# Side-chain edits in a minibinder against a HicB family antitoxin

The target, a type II toxin-antitoxin system HicB family antitoxin from Peribacillus, poses a problem of mixed chemistry. Its binding site sets aromatic and aliphatic side chains among many acidic ones, next to a strand with accessible backbone groups. A binder must cover the nonpolar surface while leaving nearby polar groups with either water or a partner. All structures and binding outcomes described here are computational predictions, not measurements.

Target sequence: MPIYQFYALIEPRDDSFFVKFPDIESCFTEGTTLSEAVNLAEETLGVYLSFCEDERAEIPKASPLNQMEVIQGTSLVLVQVNTDHFKGRT

Starting binder, 67 residues: MREDRYEVFIELKDIFKKVLKALDDDGDVNEEAIEEFEEKAKEILEEYGIAFKSIFQFFFNYLEKKL

Co-folded model of the target and the binder:
Amino acid sequence: MPIYQFYALIEPRDDSFFVKFPDIESCFTEGTTLSEAVNLAEETLGVYLSFCEDERAEIPKASPLNQMEVIQGTSLVLVQVNTDHFKGRT
Amino acid sequence: MREDRYEVFIELKDIFKKVLKALDDDGDVNEEAIEEFEEKAKEILEEYGIAFKSIFQFFFNYLEKKL
């Protein structure tokens, strides 16, 4: 299945929003608005997962919400990507 | 606008795959493929900043494991 769902943790900063995926330590980004930060997180996740599919690299398991640590001052967003959108044209 | 950045992410992935293939094909480092990747990475970081840093970090670590 080329559709994945991972929770992203959003940490507000002074003039930006930092986003990371707790289940994927190498997947993070930052945007100047909340909307942009979420969009960038979706794109970063999609390229990462698409590359993993192309190379048959291991993809971390997505944790369910009840396993997420509650961190004050942050927000959780469920990010869904379809890796077919990141495969380019054939 | 979002579609343009989307294409940049895909292009970067495709260039990096060229680097991996060059290592596999002849056992030697293909300097042209690495130079292309480095030039594109520099352009992206200057234009888009930290948004791409994690993906570059991932690609570099993946390459290191191949060597």

The binder meets the target through helices 1 and 3. Edits always refer to the binder, and each variant is made from and compared with the working design, the best obtained up to that point.

Variant 1. R2A+F59V is predicted to be damaging. In the working design, binder R2 forms salt bridges with target E42 and E43, while binder F59 lies against target F51. The edits remove a charge and an aromatic ring together, and no reliable binding geometry emerges to show which matters more. The starting sequence remains the working design.

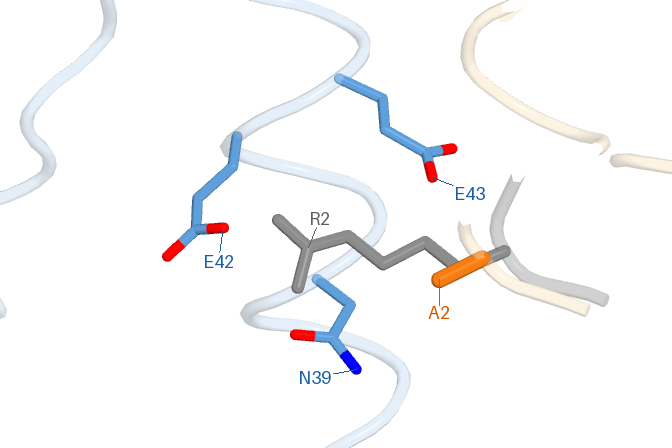
R2A near target N39, E42 and E43, with the old side chain in gray, the new one in orange and target residues in blue. Dashes in these pictures mark polar contacts in a single prediction; only those that persist from model to model count as bonds in the text.

Variant 2. With K13D+Y62L, predicted affinity is lower. Binder K13 normally lies along target V47, S50 and F51, hydrogen bonds to S50 and the F86 backbone, and pairs with D54. Aspartate is shorter and would probably repel that acid, while leucine replaces a ring that meets target F51. The complex cannot be modelled with confidence, and neither edit is kept.

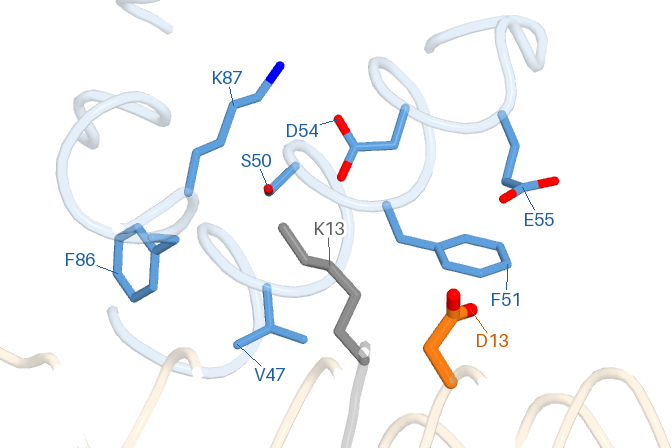
K13D with target V47, S50, F51, D54 and F86.

Variant 3. The predicted effect of I50L+S54I is negative. Binder I50 only grazes target E30, but binder S54 hydrogen bonds to the backbone of target F28. Isoleucine cannot supply that side-chain bond and may crowd the strand, although the variant's placement is too uncertain to confirm this. Both edits are dropped.

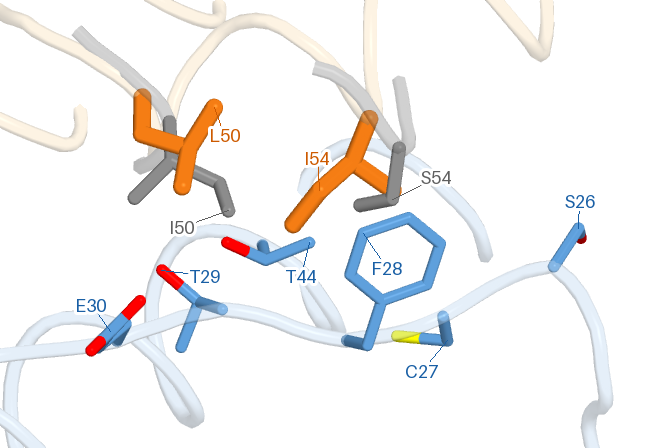
S54I and I50L, laid onto the earlier design's pose, beside target S26, C27, F28, T29 and E30.

Variant 4. Y6R+A51K is predicted to be advantageous. Binder K51 keeps the backbone hydrogen bond to target T29 and the contact with L40, and gains a salt bridge to E36, which binder R5 relinquishes. Binder R6 still rests on target H85 and F86, without tyrosine's bond to the H85 backbone. Added positive charge plausibly suits this acidic surface, and both edits enter the working design.

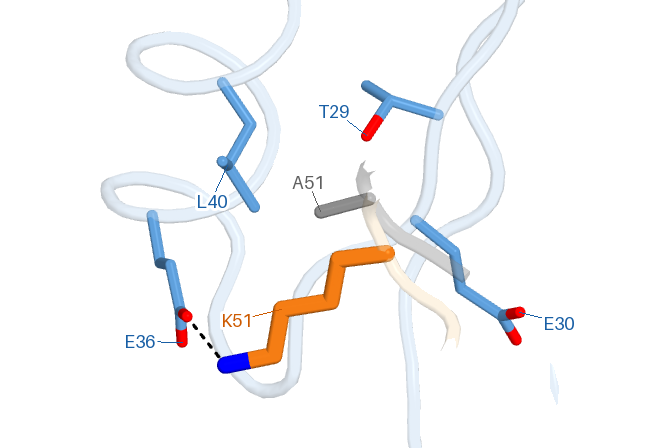
A51K with target T29, E30, E36 and L40.

Variant 5. K17L is predicted to bind more tightly and is carried forward. This helix 1 position gives up a salt bridge to target D54 but retains contact with F51 and D54 and extends to E55. Binder Y62 gains a hydrogen bond to target E55, while binder K13 loses its bond to the F86 backbone. Nonpolar cover beside the target's F51 ring appears to be worth more here than the ion pair.

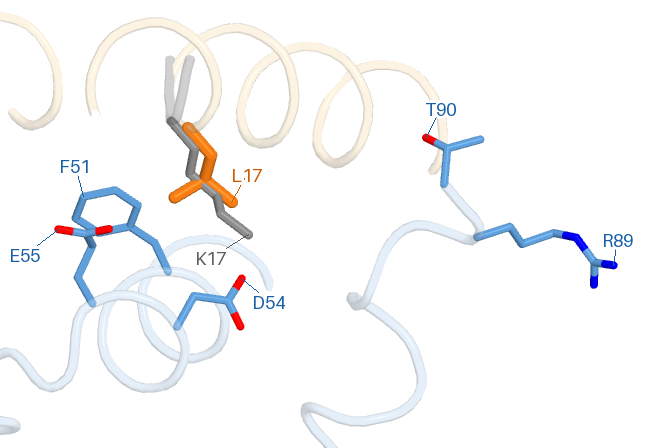
K17L with target F51, D54 and E55.

Variant 6. For K13L, predicted affinity is much lower. One helical turn from position 17, the same substitution keeps only the contact with target F51, losing V47, S50 and the D54 salt bridge. Binder Y62 also parts from target E55. Lysine stays, and it seems to suit this position by combining a long hydrocarbon stem with a charged tip.

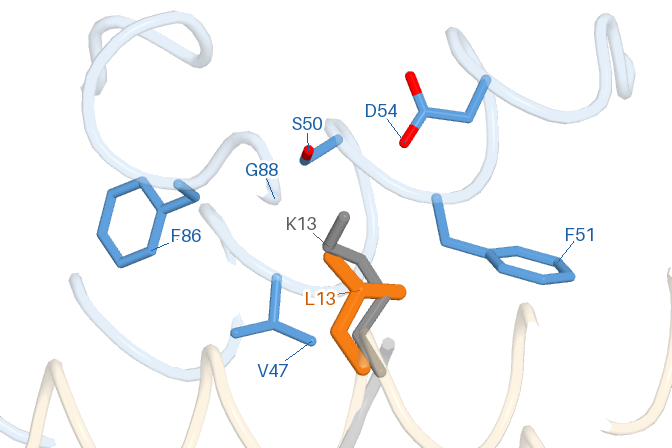
K13L with target V47, S50, F51 and D54.

Variant 7. L17K+S54H is predicted to be strongly damaging. Binder K17 recovers its salt bridge to target D54, undoing the edit favored in variant 5. Binder H54 trades serine's bond to the target F28 backbone for one to E30, and binder K51 loses its links to target T29 and E36. The larger ring may displace helix 3 from the strand. Neither edit is adopted.

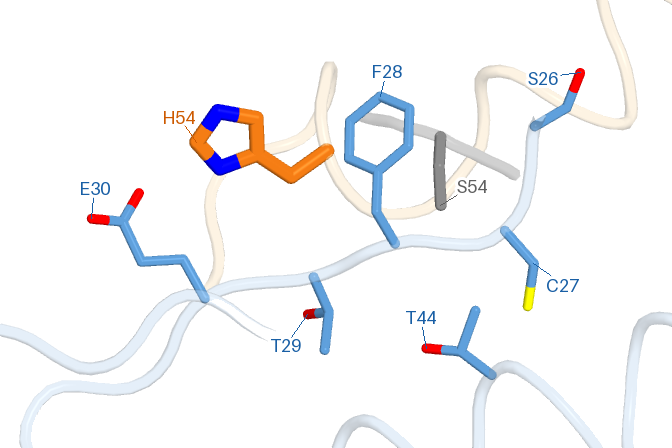
S54H with target C27, F28, T29 and E30.

Variant 8. The predicted effect of F9L+I55L is positive, and both edits are retained. Binder F9 spans target L40, E43, T44 and V47, whereas L9 meets only V47. From helix 3, binder L55 adds target T44 to its contacts with V47 and Y48, and binder F52 reaches target L40. Binder K13 regains its backbone partner, target F86. The smaller residue on helix 1 may let helix 3 settle more closely.

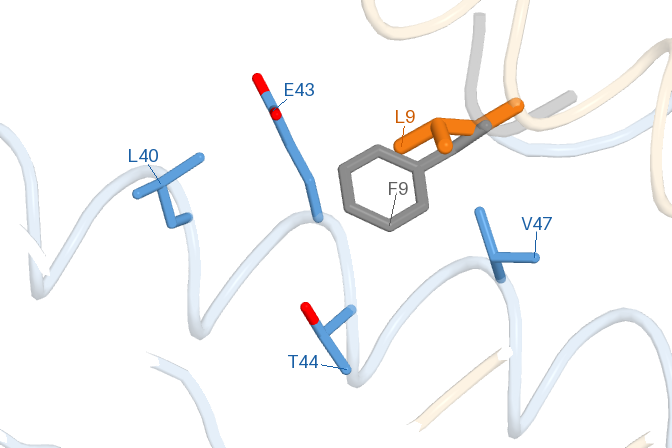
F9L with target L40, E43, T44 and V47.

Variant 9. F16M+K53I gives higher predicted affinity and becomes the working design. Binder M16 largely withdraws from target F51, and binder I53 just brushes target F28, where lysine had no lasting contact. Elsewhere, binder L17 and Y62 pick up target E55 and A57, respectively, while binder K66 loses a salt bridge to E55. The edited residues' own contacts do not explain the gain.

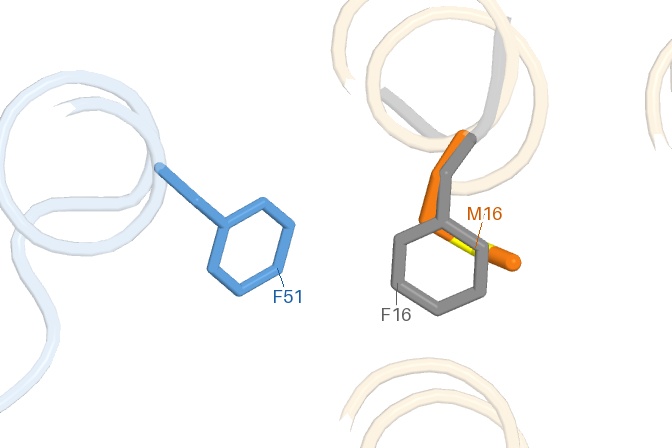
F16M beside target F51.

Variant 10. D25E+N30S is predicted to be tolerated, with essentially no change in binding. Neither position, one in helix 1 and one in a loop, holds a steady contact with the target before or after these conservative edits. The working design stays as it is.

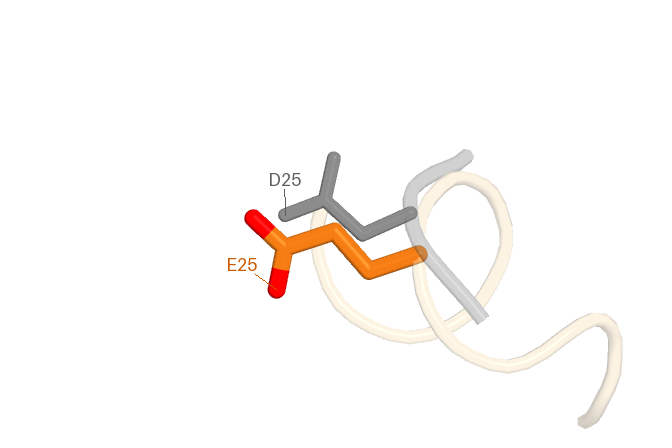
D25E, with no target residue near enough to be shown.

Variant 11. M1S+K18R+I34F is predicted to bind more tightly, and all three edits are kept. None of these positions, at the N terminus and in helices 1 and 2, engages the target in either form. Binder R2 gains salt bridges to target E42 and E43, and binder D24 is no longer close to the like-charged target E55. Any benefit is presumably indirect and cannot be assigned to one edit.

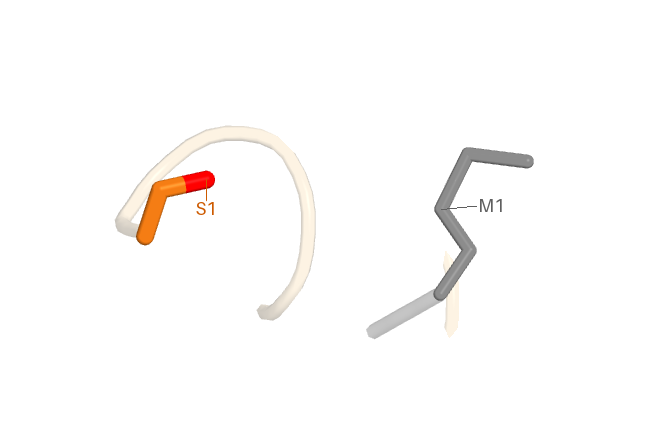
M1S, with the old binder laid onto the new pose and no target residue within drawing range.

Variant 12. R2S+D14E leaves predicted affinity about the same. Binder S2 gives up arginine's hydrogen bond to target N39 and both salt bridges, while binder E14, like the aspartate it replaces, sits near the acidic target D54. The R2 ion pairs therefore look dispensable, perhaps because water competes well for them at the end of the helix. The edits are not carried forward.

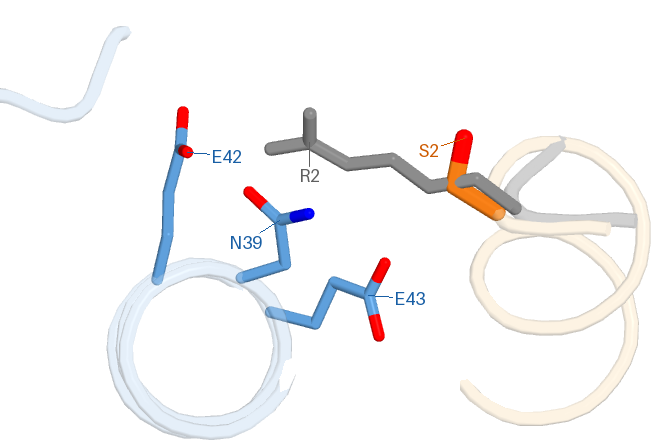
R2S with target N39, E42 and E43.

Variant 13. R2I+R5E+L20A has a large negative predicted effect. Binder positions 2 and 5 both disengage from the acidic target helix, although binder R6 takes over a salt bridge to target E43. Binder A20 loses leucine's contact with target F51 and scarcely reaches E55. Given variant 12, the charge reversal at position 5 and the lost packing at 20 are the likelier causes. All three edits are discarded.

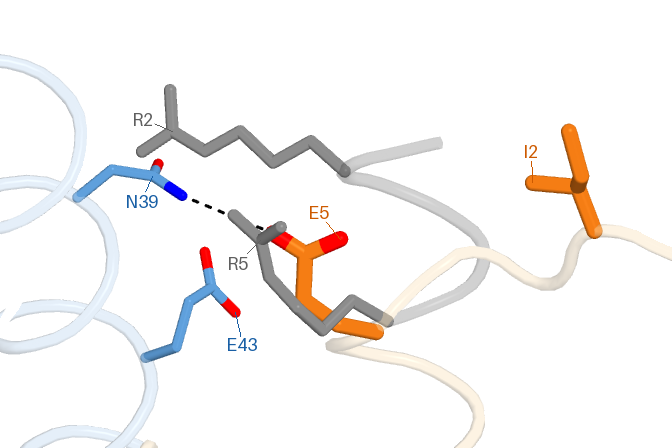
R2I and R5E near target N39 and E43, with the old binder laid onto the new pose.

Variant 14. D14P is predicted to bind far more weakly and is set aside. It removes an acid from the vicinity of target D54 and adds a contact with T90. However, proline lacks the amide hydrogen that a helix needs and probably distorts helix 1. Consistent with this, binder K13 loses target V47, binder R2 its bridge to target E43, and binder S54 its bond to the target S26 backbone.

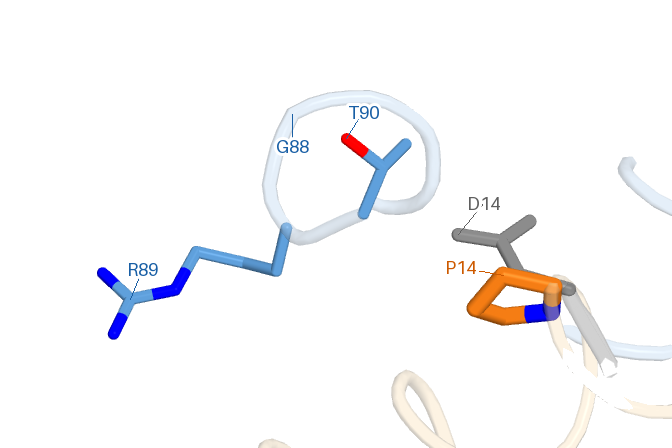
D14P with target G88, R89 and T90.

Variant 15. Predicted affinity falls sharply with I10F+L55K, and neither edit is kept. In the working design, binder I10 rests on target F86, and binder L55 fits against target T44, V47 and Y48. Lysine would bring a charge into that largely nonpolar patch, and phenylalanine may be too bulky at position 10. Both explanations are tentative because the variant finds no dependable placement.

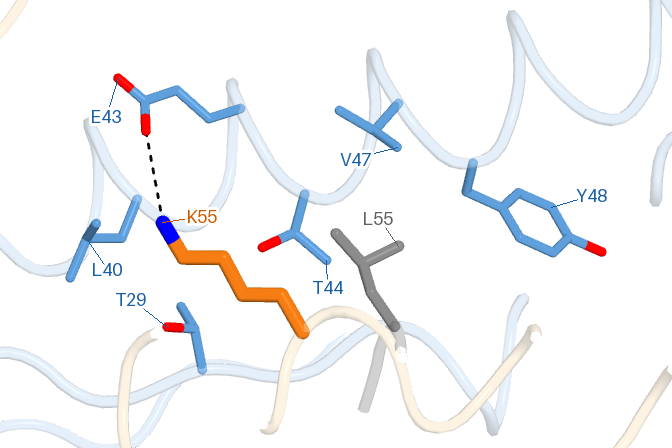
L55K with target T44, V47 and Y48.

Variant 16. R2I+L17M+F58I is predicted to be damaging. Binder I2 loses arginine's polar contacts, while binder M17 preserves leucine's partners. Binder I58 keeps target S26 and Y48 and adds C27, but no longer reaches F51, and binder S54 loses its bond to the target S26 backbone. The missing ring at position 58 is a plausible cause, though it is not isolated. The working design is unchanged.

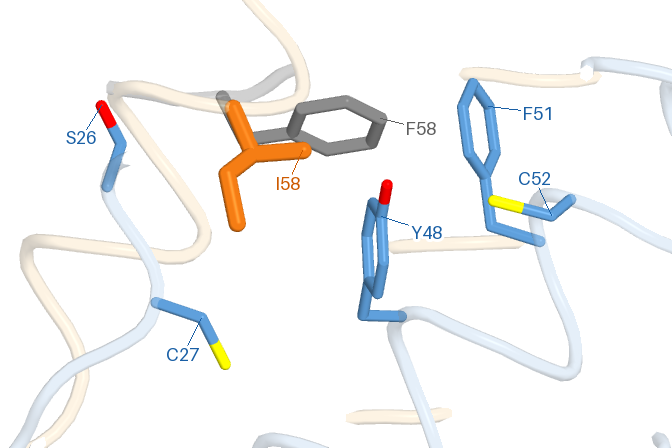
F58I with target S26, C27, Y48 and F51.

Variant 17. S54E+K66Q is predicted to bind much more weakly and is not retained. Binder E54 still touches target F28 but forfeits serine's hydrogen bonds to the S26 and F28 backbone, and neighboring L55 loses target T44. A carboxylate cannot donate to backbone carbonyls, which may account for the result, since binder K66 has only a marginal contact with target E55 to lose.

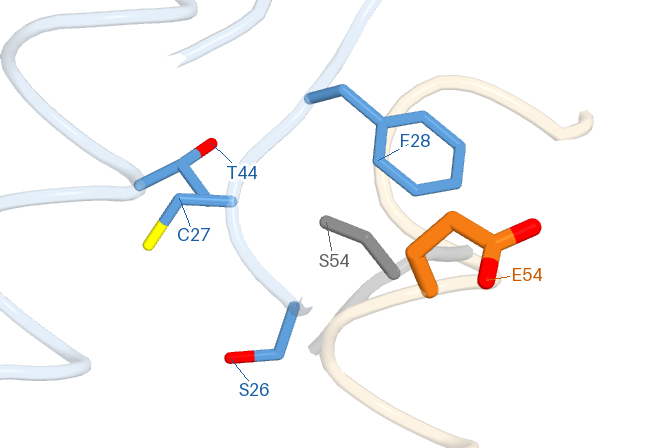
S54E with target S26, C27, F28 and T44.

Variant 18. The predicted effect of R5L+I53V is neutral. Binder L5 only skims target L40 and E43, losing arginine's salt bridge, but binder R6 pairs with E43 instead and may compensate. Binder V53, like isoleucine, lies at the fringe of target F28. The working design keeps R5 and I53.

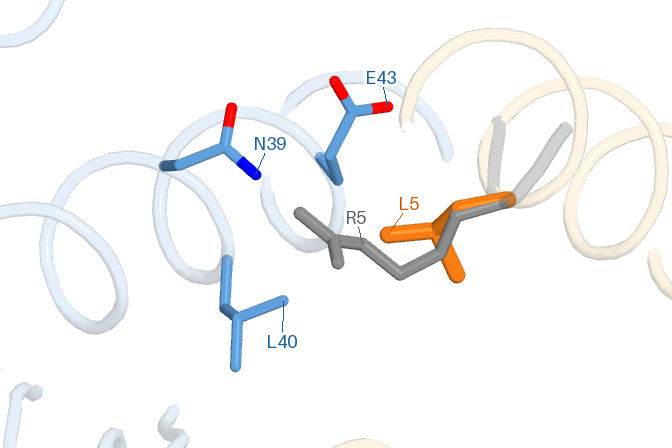
R5L with target N39, L40 and E43.

Variant 19. With S54M+F58Y, predicted affinity is lower, and the edits are dropped. Binder M54 spreads over target S26, C27, F28 and T44 but makes neither of serine's backbone hydrogen bonds. Binder Y58 retains target Y48 and F51 while losing S26. Broader packing apparently fails to replace the polar anchor, although the tyrosine may share responsibility.

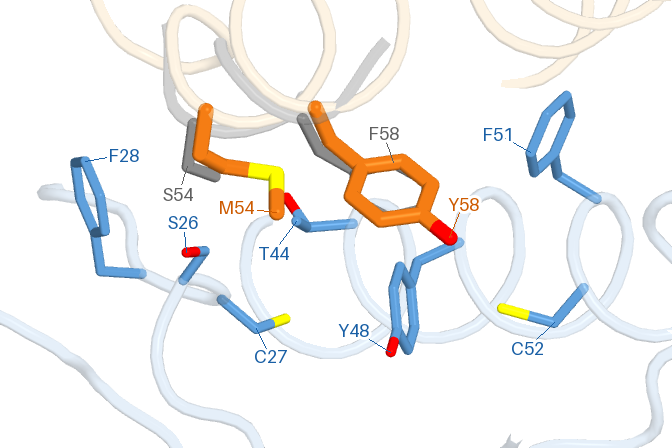
S54M and F58Y with target S26, C27, F28, T44, Y48 and F51.

The best design overall is variant 11, which carries M1S+Y6R+F9L+F16M+K17L+K18R+I34F+A51K+K53I+I55L. Its interface is modelled with confidence, and it is predicted to bind far more tightly than the starting design.

Final sequence: SREDRREVLIELKDIMLRVLKALDDDGDVNEEAFEEFEEKAKEILEEYGIKFISLFQFFFNYLEKKL

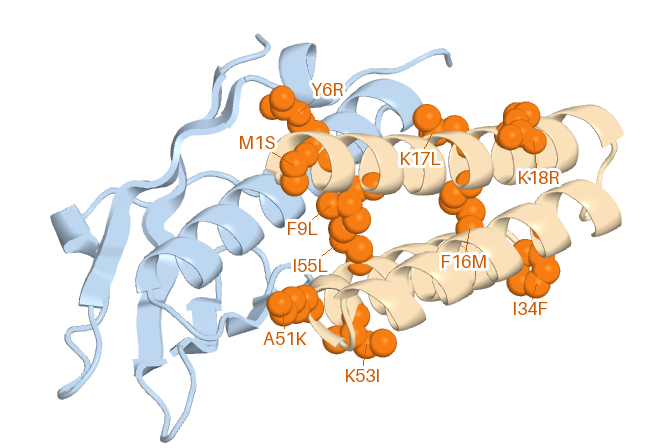
The final complex, with the target in pale blue, the binder in pale orange and side chains that differ from the start as orange spheres.

The predictions favor a binder that covers target V47, Y48 and F51 with nonpolar side chains: leucines at binder positions 9, 17, 20 and 55, and aromatic rings at 58, 59 and 62, with I10 meeting target F86. Of these, only L17 is supported by a single-edit comparison. Two polar residues appear to anchor this surface. Binder K13 links target V47, S50, F51, D54 and F86, and binder S54 offers a small hydrogen-bond donor to the target backbone at S26 and F28. Every variant that enlarges position 54 is predicted to bind more weakly, though each also carries another edit.

Positive charge facing target E36 and E43, supplied by binder K51 and by R5 or R6, also appears favored, while the R2 salt bridges seem optional. The predictions argue against replacing K13 with a shorter residue and against proline within helix 1. Less directly, they disfavor an acid at position 5, a charge at 55 and smaller side chains around target F51 at positions 20, 58, 59 and 62.